Antibody Fv design against an AlpA family transcriptional regulator

The target, an AlpA family transcriptional regulator from unclassified Limnohabitans: MEQHITPRKALRIDSVIERTGVSKTHLYRLIQAEKFPRPVKLSERVSVWDAALVDQWLSSKFEGVKA

The starting Fv, numbered sequentially along each chain: VH: QVQLVQSGAEVKKPGSSVKVSCKASGGTLSRSPVSWVRQAPGQGLEWMGWILPVLDLFNYAQKFQGRVIITADESSNTAYMELNSLKSEDTAVYYCAKRDYIPESDDDYDDVTIKDIWGQGTMVTVSS VL: DIVLTQTPLSLPVSLGDQASISCRSSQSLVDEDGYTSLHWYLQKPGQSPKLLIYKVSNRESGVPDRFSGSGSGTDFTLKISRVEAEDLGVYFCSQGTELGNTTFGAGTKLELK

The predicted pose of the binder on its target:
């Protein structure tokens, strides 16, 4: 059965960890605190994140950095 | 309460296409998988595919690859299923179903309650 | 692909009987963490299917406790301890992959003798 998931729009947990450098446990703490984008559930065990929102979050962490 | 209301019954000729709509009220479709399932008269349930509207992710059952197109329009809160090249064996009731996976804790979202909401079904008859 | 085989295909009962419906999977449904995505639905005549039991044994809200699900691996059972008229209809088992692909059993018709 062929499945169509476009990696550029959606990230699974391992890709979020790789992209952000934040552990799974800390990501969910940030989500609880409303300081990281919430995922959407694809299935019972799979959550997916909008890559654009994750990238926006990363950009916000660097807003105070002077060029 | 969330309700799914589907478009009305259709009579189609072989070789044509049908597009069935599934509109949600009382809640949004965008953040939940919406599946399409059909049931031929006197037969069991056959999964056709799903869409996760907010991310435009979708997946089709192998049997329907190349004939089915599942889409969603977030602005109208409506999902669609289009089935092309209709044959008499495509005569069936077509259902949409929204599945919510509700995390039971805030820790990792892996322990979920499942809640299904089904549309009323749309009869599609394919005959000469 | 995973195949779900339900037995029996028809189950005649009298009201008040205990009923037992089997669902057998062609492959183990247990994931790496011990979770199993095996669900049960009831479809009454002229109605959409309704979820009864999710993840083998969890009753959905509003489902009477006379319904119970059990099983592991490849063999699953739905039991009704005391059949009532409202329980008549067709029961389907289903399974879902982690990516949401779904397979249904062929159904078991629970009907009066």
């Amino acid at each position: 059965m062929e499945q169509h998931i476009t990696p550029r729009k959606a990230l699974r947990i391992d890709s979020v960890i790789e992209r952000t450098g934040v552990s799974k446990t800390h990501l969910y703490r940030l989500i609880q605190a409303e300081k990281f984008p919430r995922p959407v559930k694809l299935s019972e065990r799979v959550s997916v994140w909008d890559a654009a929102l994750v990238d926006q979050w990363l950009s916000s962490k660097f807003e105070g950095v002077k060029a | 309460q969330v309700q799914l209301v589907q478009s009305g019954a259709e009579v189609k000729k072989p070789g044509s296409s049908v597009k069935v709509s599934c509109k949600a009220s009382g809640g949004t479709l965008s953040r939940s998988p919406v599946s399409w399932v059909r049931q031929a008269p006197g037969q069991g349930l056959e999964w056709m595919g799903w869409i996760l509207p907010v991310l435009d992710l979708f997946n089709y059952a192998q049997k329907f690859q190349g004939r089915v197109i599942i889409t969603a329009d977030e602005s109208s809160n409506t999902a669609y299923m289009e089935l092309n090249s209709l044959k008499s064996e495509d005569t069936a009731v077509y259902y949409c179903a929204k599945r919510d996976y509700i995390p039971e804790s805030d820790d990792d979202y892996d322990d979920v309650t499942i809640k299904d909401i089904w549309g009323q079904g749309t009869m599609v008859t394919v005959s000469s | 692909d995973i195949v779900l085989t339900q037995t029996p295909l028809s189950l005649p009962v009298s009201l008040g009987d205990q009923a037992s419906i089997s669902c057998r999977s062609s492959q183990s449904l247990v994931d790496e963490d011990g979770y199993t995505s095996l669900h049960w639905y009831l479809q009454k005549p002229g109605q959409s299917p309704k979820l009864l039991i999710y993840k083998v044994s969890n009753r959905e809200s509003g489902v009477p406790d006379r319904f119970s699900g059990s099983g592991s691996g490849t063999d699953f059972t739905l039991k009704i301890s005391r059949v009532e008229a409202e329980d008549l209809g067709v029961y389907f088992c289903s399974q879902g992959t982690e990516l949401g692909n779904t397979t249904f059993g062929a159904g078991t018709k629970l009907e009066l003798k």

All structures and binding effects here are model predictions, and experiments might show something different.

1. What does VH Asp107Gly/VL Asp33Tyr do, given that VH Asp107 grazes target Tyr28 and Gln32 and VL Asp33 forms a salt bridge with target Arg45? The pair is predicted to be tolerated, and the starting design remains the incumbent. VL Tyr33 keeps only the packing on Arg45, which VL Asp31 now shares, perhaps offsetting the lost bridge.

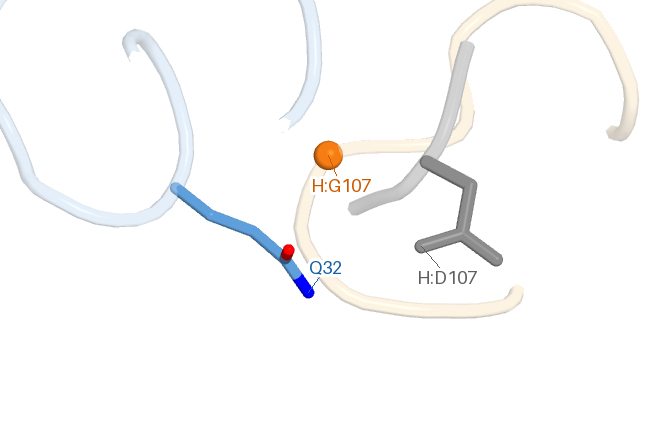
VH Asp107Gly near target Gln32, designs superimposed, with the old side chain gray, the new orange and target residues blue. Here and below, any dashes link polar atoms that lie close in one sampled model; the description keeps to bonds found in a majority of the models.

2. VH Leu52 rests on target Val40, and VH Tyr101 on target Lys41, Ser43 and Glu44. How does VH Leu52Phe/Tyr101Phe fare? It is predicted to be severely damaging and is dropped. No reliable pose emerges, so the added bulk and the missing hydroxyl both remain suspects.

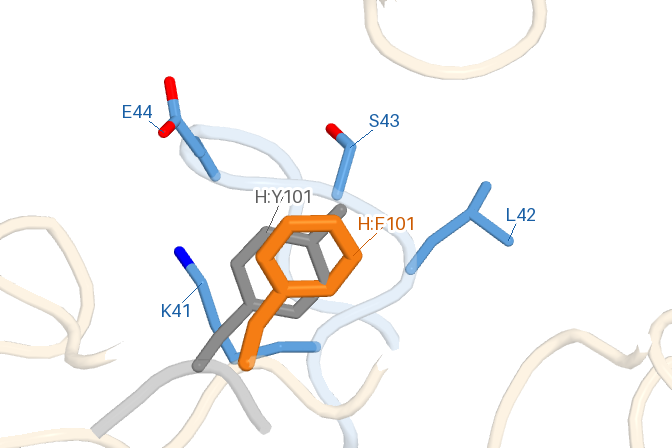
VH Tyr101Phe with target Lys41, Leu42, Ser43 and Glu44.

3. What follows from VL Tyr35Phe/Asn101Ser, when VL Tyr35 lies against target Arg45 and VL Asn101 has no lasting target contact? The change is predicted to be damaging, so the incumbent stays. VL Phe35 still meets Arg45 and VL Ser101 remains clear of the target, leaving the result unexplained.

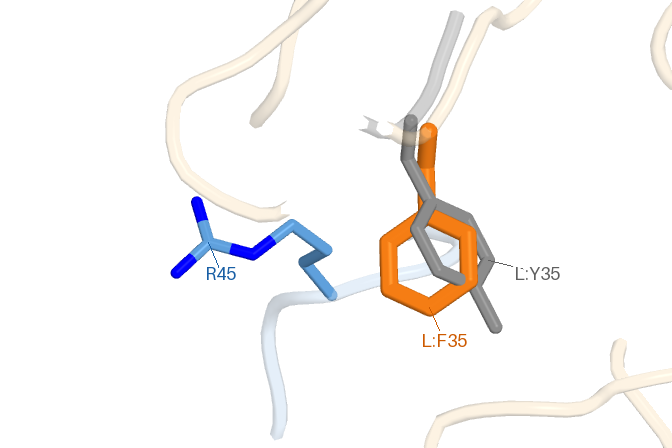
VL Tyr35Phe with target Arg45.

4. VH Leu55 touches target Val48 and Asp50, while VH Asp106 touches target Gln32. What about VH Leu55Arg/Asp106Trp? This variant is predicted to be highly damaging and is discarded. It cannot be placed with confidence; a charge near nonpolar Val48 or the large tryptophan could be responsible.

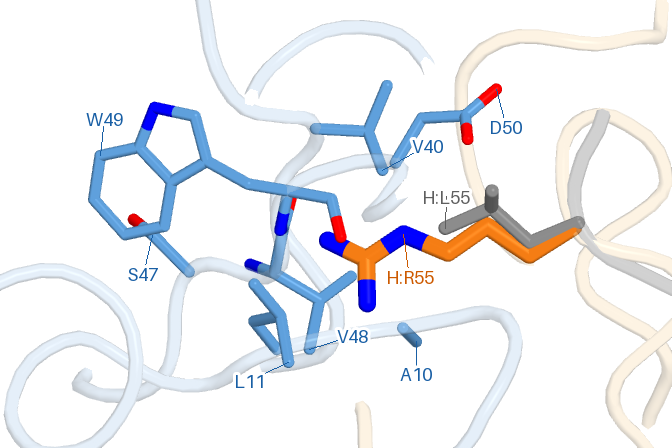
VH Leu55Arg near target Val40, Val48 and Asp50, designs superimposed.

5. VH Arg31 touches target Val40 and hydrogen-bonds to the target Pro39 backbone. With VH Leu55 still on target Val48 and Asp50, what does VH Arg31Glu/Leu55Phe bring? The combination is predicted to be advantageous and becomes the incumbent. VH Glu31 loses the hydrogen bond, but VH Phe55 spreads over target Arg8, Lys9, Ala10, Val40, Val48, Trp49 and Asp50. The ring plausibly fills this patch better, although neither mutation is tested alone.

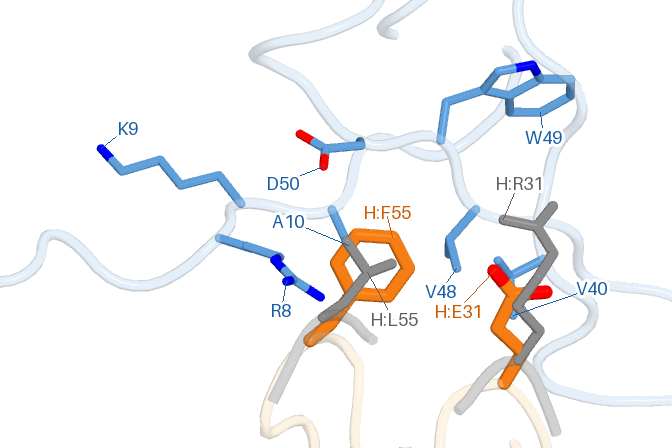
VH Leu55Phe and Arg31Glu with target Arg8 to Ala10, Val40 and Val48 to Asp50.

6. With VH Phe55 covering that patch and VH Val112 against target Glu44, what comes of VH Phe55Leu/Val112Phe? It is predicted to be damaging, and the incumbent holds. The pose shifts, VH Leu55 reaches only target Lys9 and Asp50, and VH Phe112 meets target Lys41 as well as Glu44. Thinner coverage at VH 55 or crowding at VH 112 could explain it.

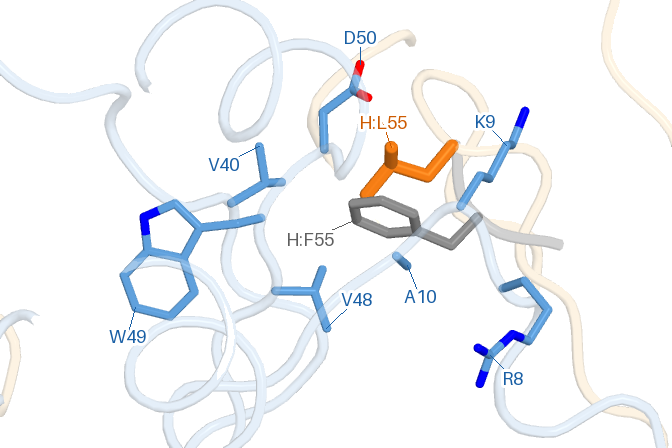
VH Phe55Leu with target Arg8 to Ala10, Val40 and Val48 to Asp50.

7. Neither VH Asp116 nor VL Glu32 steadily touches the target. What is the effect of VH Asp116Glu/VL Glu32Ser? These mutations are predicted to be advantageous together, and both are carried forward. The new residues also stay off the target, so contacts offer no explanation.

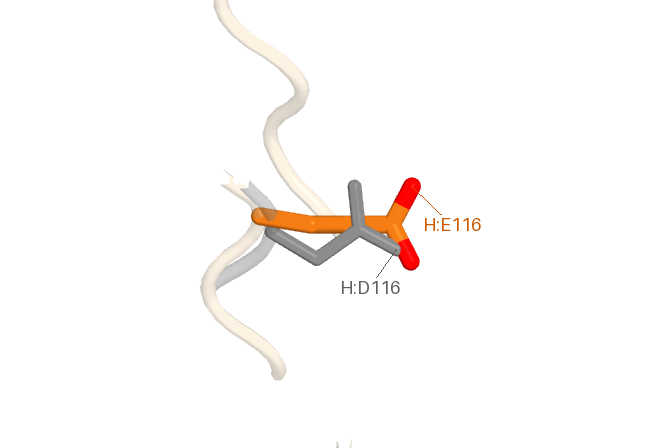
VH Asp116Glu, with no target residue close enough to draw.

8. VH Tyr101 lies along target Lys41 to Glu44, while VL Glu98 pairs with target Arg12, bonds through backbone to target Ser43 and touches target Val46. How does VH Tyr101Trp/VL Glu98Met compare? It is predicted to be strongly damaging and is rejected. No dependable pose is found. Tryptophan may fit poorly, and methionine cannot form the salt bridge.

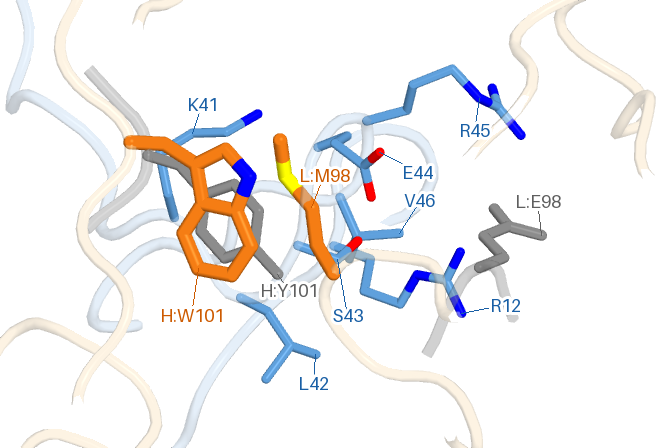
VL Glu98Met and VH Tyr101Trp near target Arg12 and Lys41 to Val46, designs superimposed.

9. VH Tyr109 packs against target Tyr28, Pro39 and Lys41, with a hydrogen bond to target Arg38 and a backbone bond to Lys41. What happens with VH Tyr109Asp? The mutation is predicted to be tolerated but is not adopted. VH Asp109 keeps the backbone bond and hydrogen-bonds to target Tyr28 and Ser47, suggesting that polar contacts can stand in for the ring.

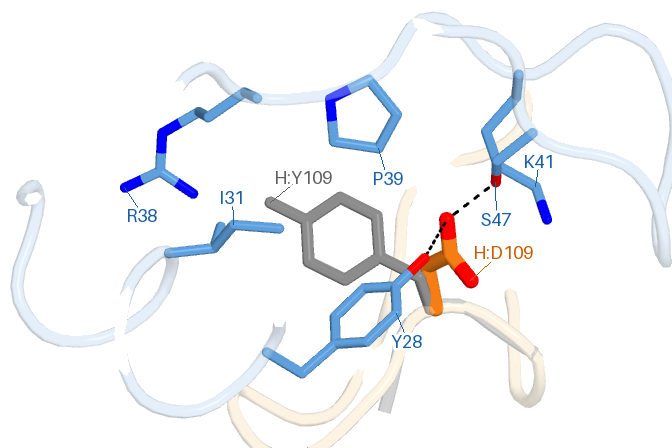
VH Tyr109Asp with target Tyr28, Arg38, Pro39, Lys41 and Ser47.

10. What does VH Asp106Thr do at a position resting on target Gln32? It is predicted to be tolerated, leaving the incumbent unchanged. VH Thr106 keeps the contact and adds a hydrogen bond to Gln32, whose neutral amide apparently accepts either small polar partner.

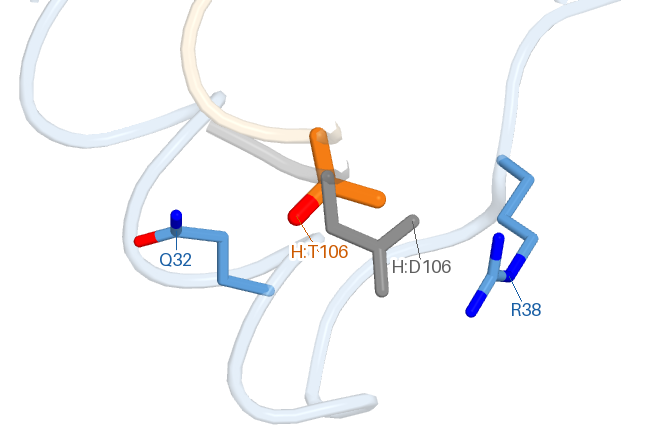
VH Asp106Thr with target Gln32 and Arg38.

11. VL His39 only brushes target Glu44 in the incumbent. How does VL His39Val fare? This substitution is predicted to be tolerated and is not kept. VL Val39 makes no stable target contact, and VL Glu98 loses its bonds to target Arg12 and Ser43, so these interactions may be dispensable.

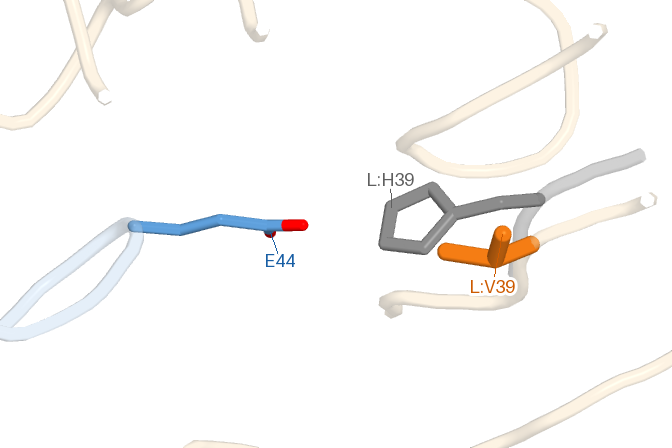
VL His39Val with target Glu44.

12. VH Pro33 sits on target Leu42, and VL Lys55 on target Glu44. What results from VH Pro33Leu/VL Lys55Asp? The pair is predicted to be damaging and is set aside. VH Leu33 hardly reaches Leu42, VH Leu52 loses it, and VL Asp55 puts negative charge beside Glu44. Looser packing and repulsion may both contribute.

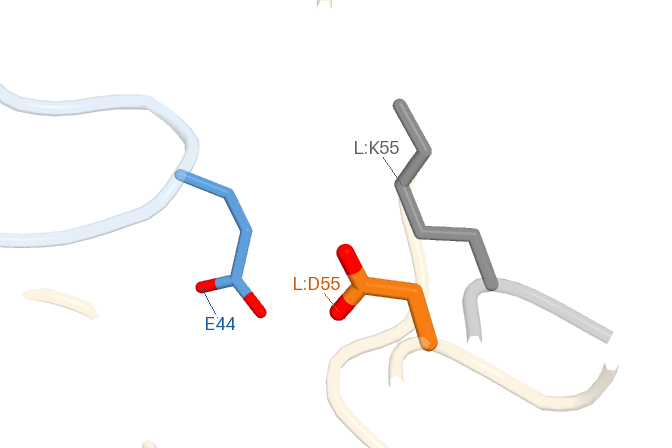
VL Lys55Asp with target Glu44.

13. VH Val112 packs against target Glu44. What about VH Val112Tyr alone? It is predicted to be severely damaging, and valine stays. VH Tyr112 adds contact with target Lys41 and a hydrogen bond to the Glu44 backbone, but VH Val54 leaves target Val40 and VH Tyr101 leaves target Leu42. The ring probably disturbs the surrounding fit, as phenylalanine may have in trial 6.

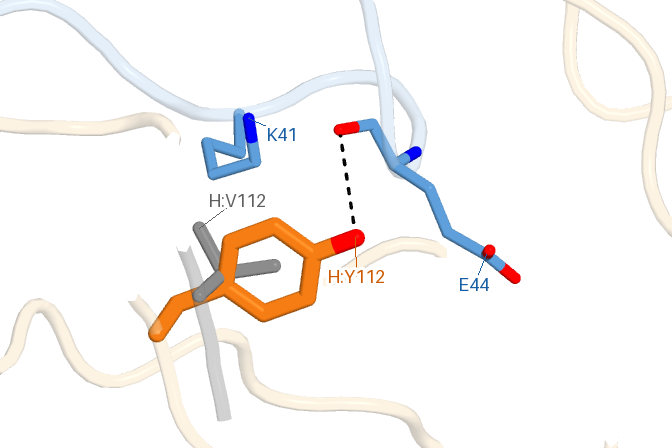
VH Val112Tyr with target Lys41 and Glu44.

14. VL Val30 has no persistent contact with the target. What does VL Val30Glu do? The mutation is predicted to be advantageous and joins the incumbent. VL Glu30 makes no steady contact either. Extra negative charge on the loop facing target Arg45 might help, but that is conjecture.

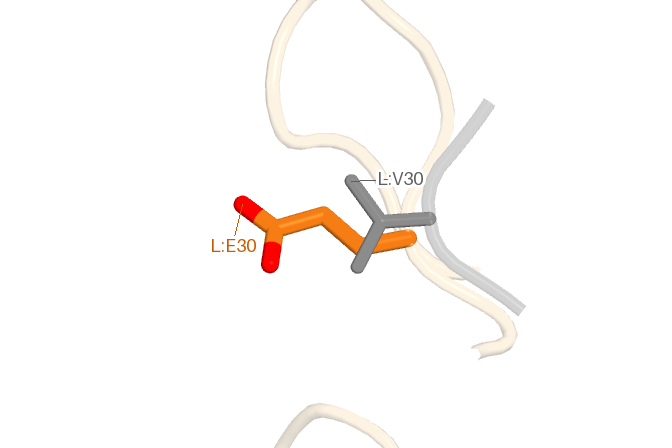
VL Val30Glu, with no target residue close enough to draw.

15. VH Tyr109 now touches target Tyr28 and Pro39 and keeps its backbone bond to target Lys41, while VL Tyr35 lies on target Arg45. How does VH Tyr109Met/VL Tyr35Leu compare? It is predicted to be damaging and is not retained. Both replacements preserve those contacts, but VH Asp108 loses target Lys24 and Tyr28, and VL His39 loses a hydrogen bond to target Glu44. With trial 3, this hints at a preference for tyrosine at VL 35, without isolating it.

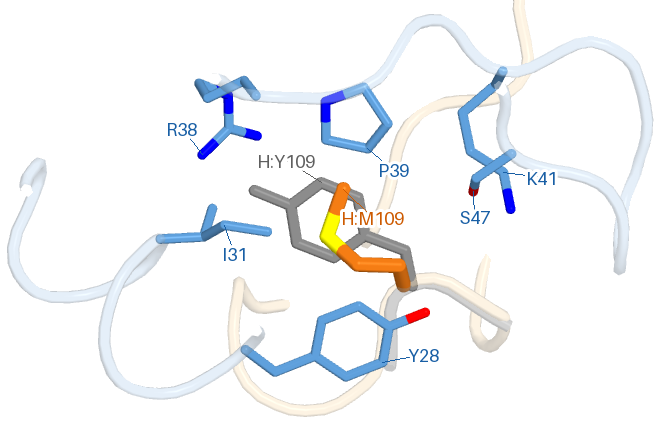
VH Tyr109Met with target Tyr28, Pro39, Lys41 and Ser47.

16. VH Phe55 covers the patch around target Val48, and VH Asp110 forms a salt bridge with target Arg45. What follows from VH Phe55Ile/Asp110Arg? The change is predicted to be highly damaging, so the incumbent stands. VH Ile55 retains only target Val48 and Asp50, and VH Arg110 just skims target Lys41, Glu44 and Arg45. Reduced packing and the reversed charge are both likely costs.

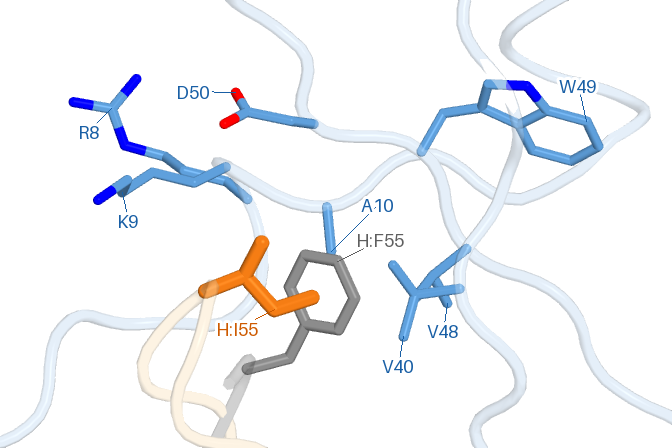
VH Phe55Ile with target Arg8 to Ala10, Val40 and Val48 to Asp50.

17. VH Asp107 grazes target Tyr28 and Gln32, and VH Val112 rests on target Glu44. What comes of VH Asp107Phe/Val112Glu? This pair is predicted to be strongly damaging and is dropped. VH Phe107 packs on Tyr28 and VH Glu112 pairs with target Lys41, but VH Asp106 and Asp108 lose target Gln32 and Lys24, respectively. The new contacts may come at the expense of the loop's overall fit.

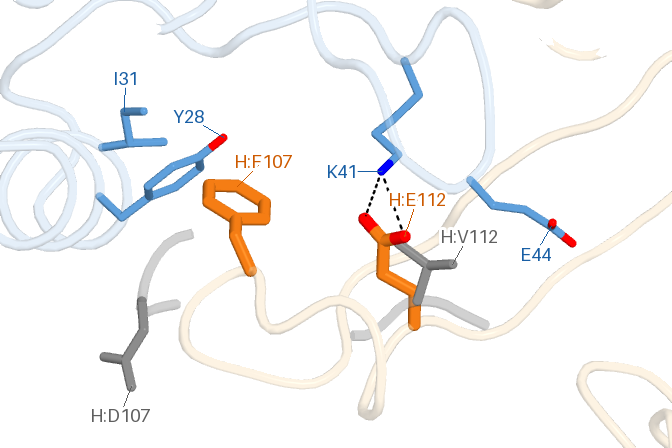
VH Asp107Phe and Val112Glu near target Tyr28, Ile31, Lys41 and Glu44, designs superimposed.

The best design carries VH Arg31Glu/Leu55Phe/Asp116Glu and VL Val30Glu/Glu32Ser. It is predicted to be a large improvement on the start, with moderate confidence in its interface.

Its sequence is: VH: QVQLVQSGAEVKKPGSSVKVSCKASGGTLSESPVSWVRQAPGQGLEWMGWILPVFDLFNYAQKFQGRVIITADESSNTAYMELNSLKSEDTAVYYCAKRDYIPESDDDYDDVTIKEIWGQGTMVTVSS VL: DIVLTQTPLSLPVSLGDQASISCRSSQSLEDSDGYTSLHWYLQKPGQSPKLLIYKVSNRESGVPDRFSGSGSGTDFTLKISRVEAEDLGVYFCSQGTELGNTTFGAGTKLELK

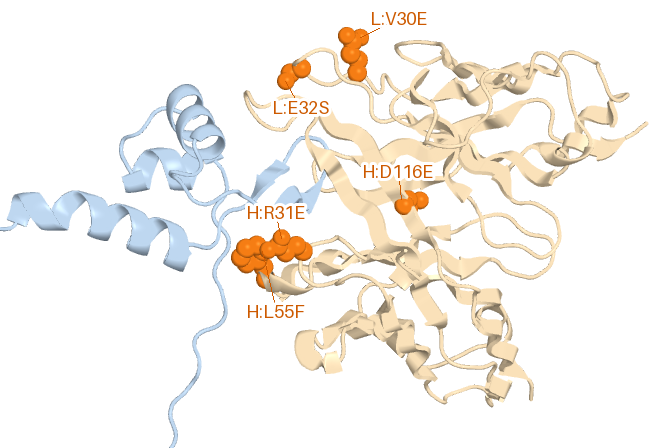
The final complex, with the target pale blue, the binder pale orange and side chains that differ from the start as orange spheres.

Against this target, the predictions favor phenylalanine at VH 55 on the patch around target Ala10, Val40 and Val48, with nonpolar VH Pro33, Trp50, Leu52 and Val54 covering target Val40 and Leu42. Along target Lys41 to Arg45, they favor tyrosines at VH 101 and VL 35 and a compact valine at VH 112. Acidic VH Asp110, VL Asp31 and VL Asp33 complement target Arg45, though the last appears replaceable. VH 106 accepts aspartate or threonine, and VH 109 tyrosine or aspartate. Acidic VL 30 is favored despite lacking direct contact.

The clearest thing to avoid is tyrosine, and probably similar bulk, at VH 112. Paired mutations also argue, less firmly, against replacing VH Phe55 with an aliphatic residue, adding positive charge near target Arg45, or placing an acid at VL 55 beside target Glu44.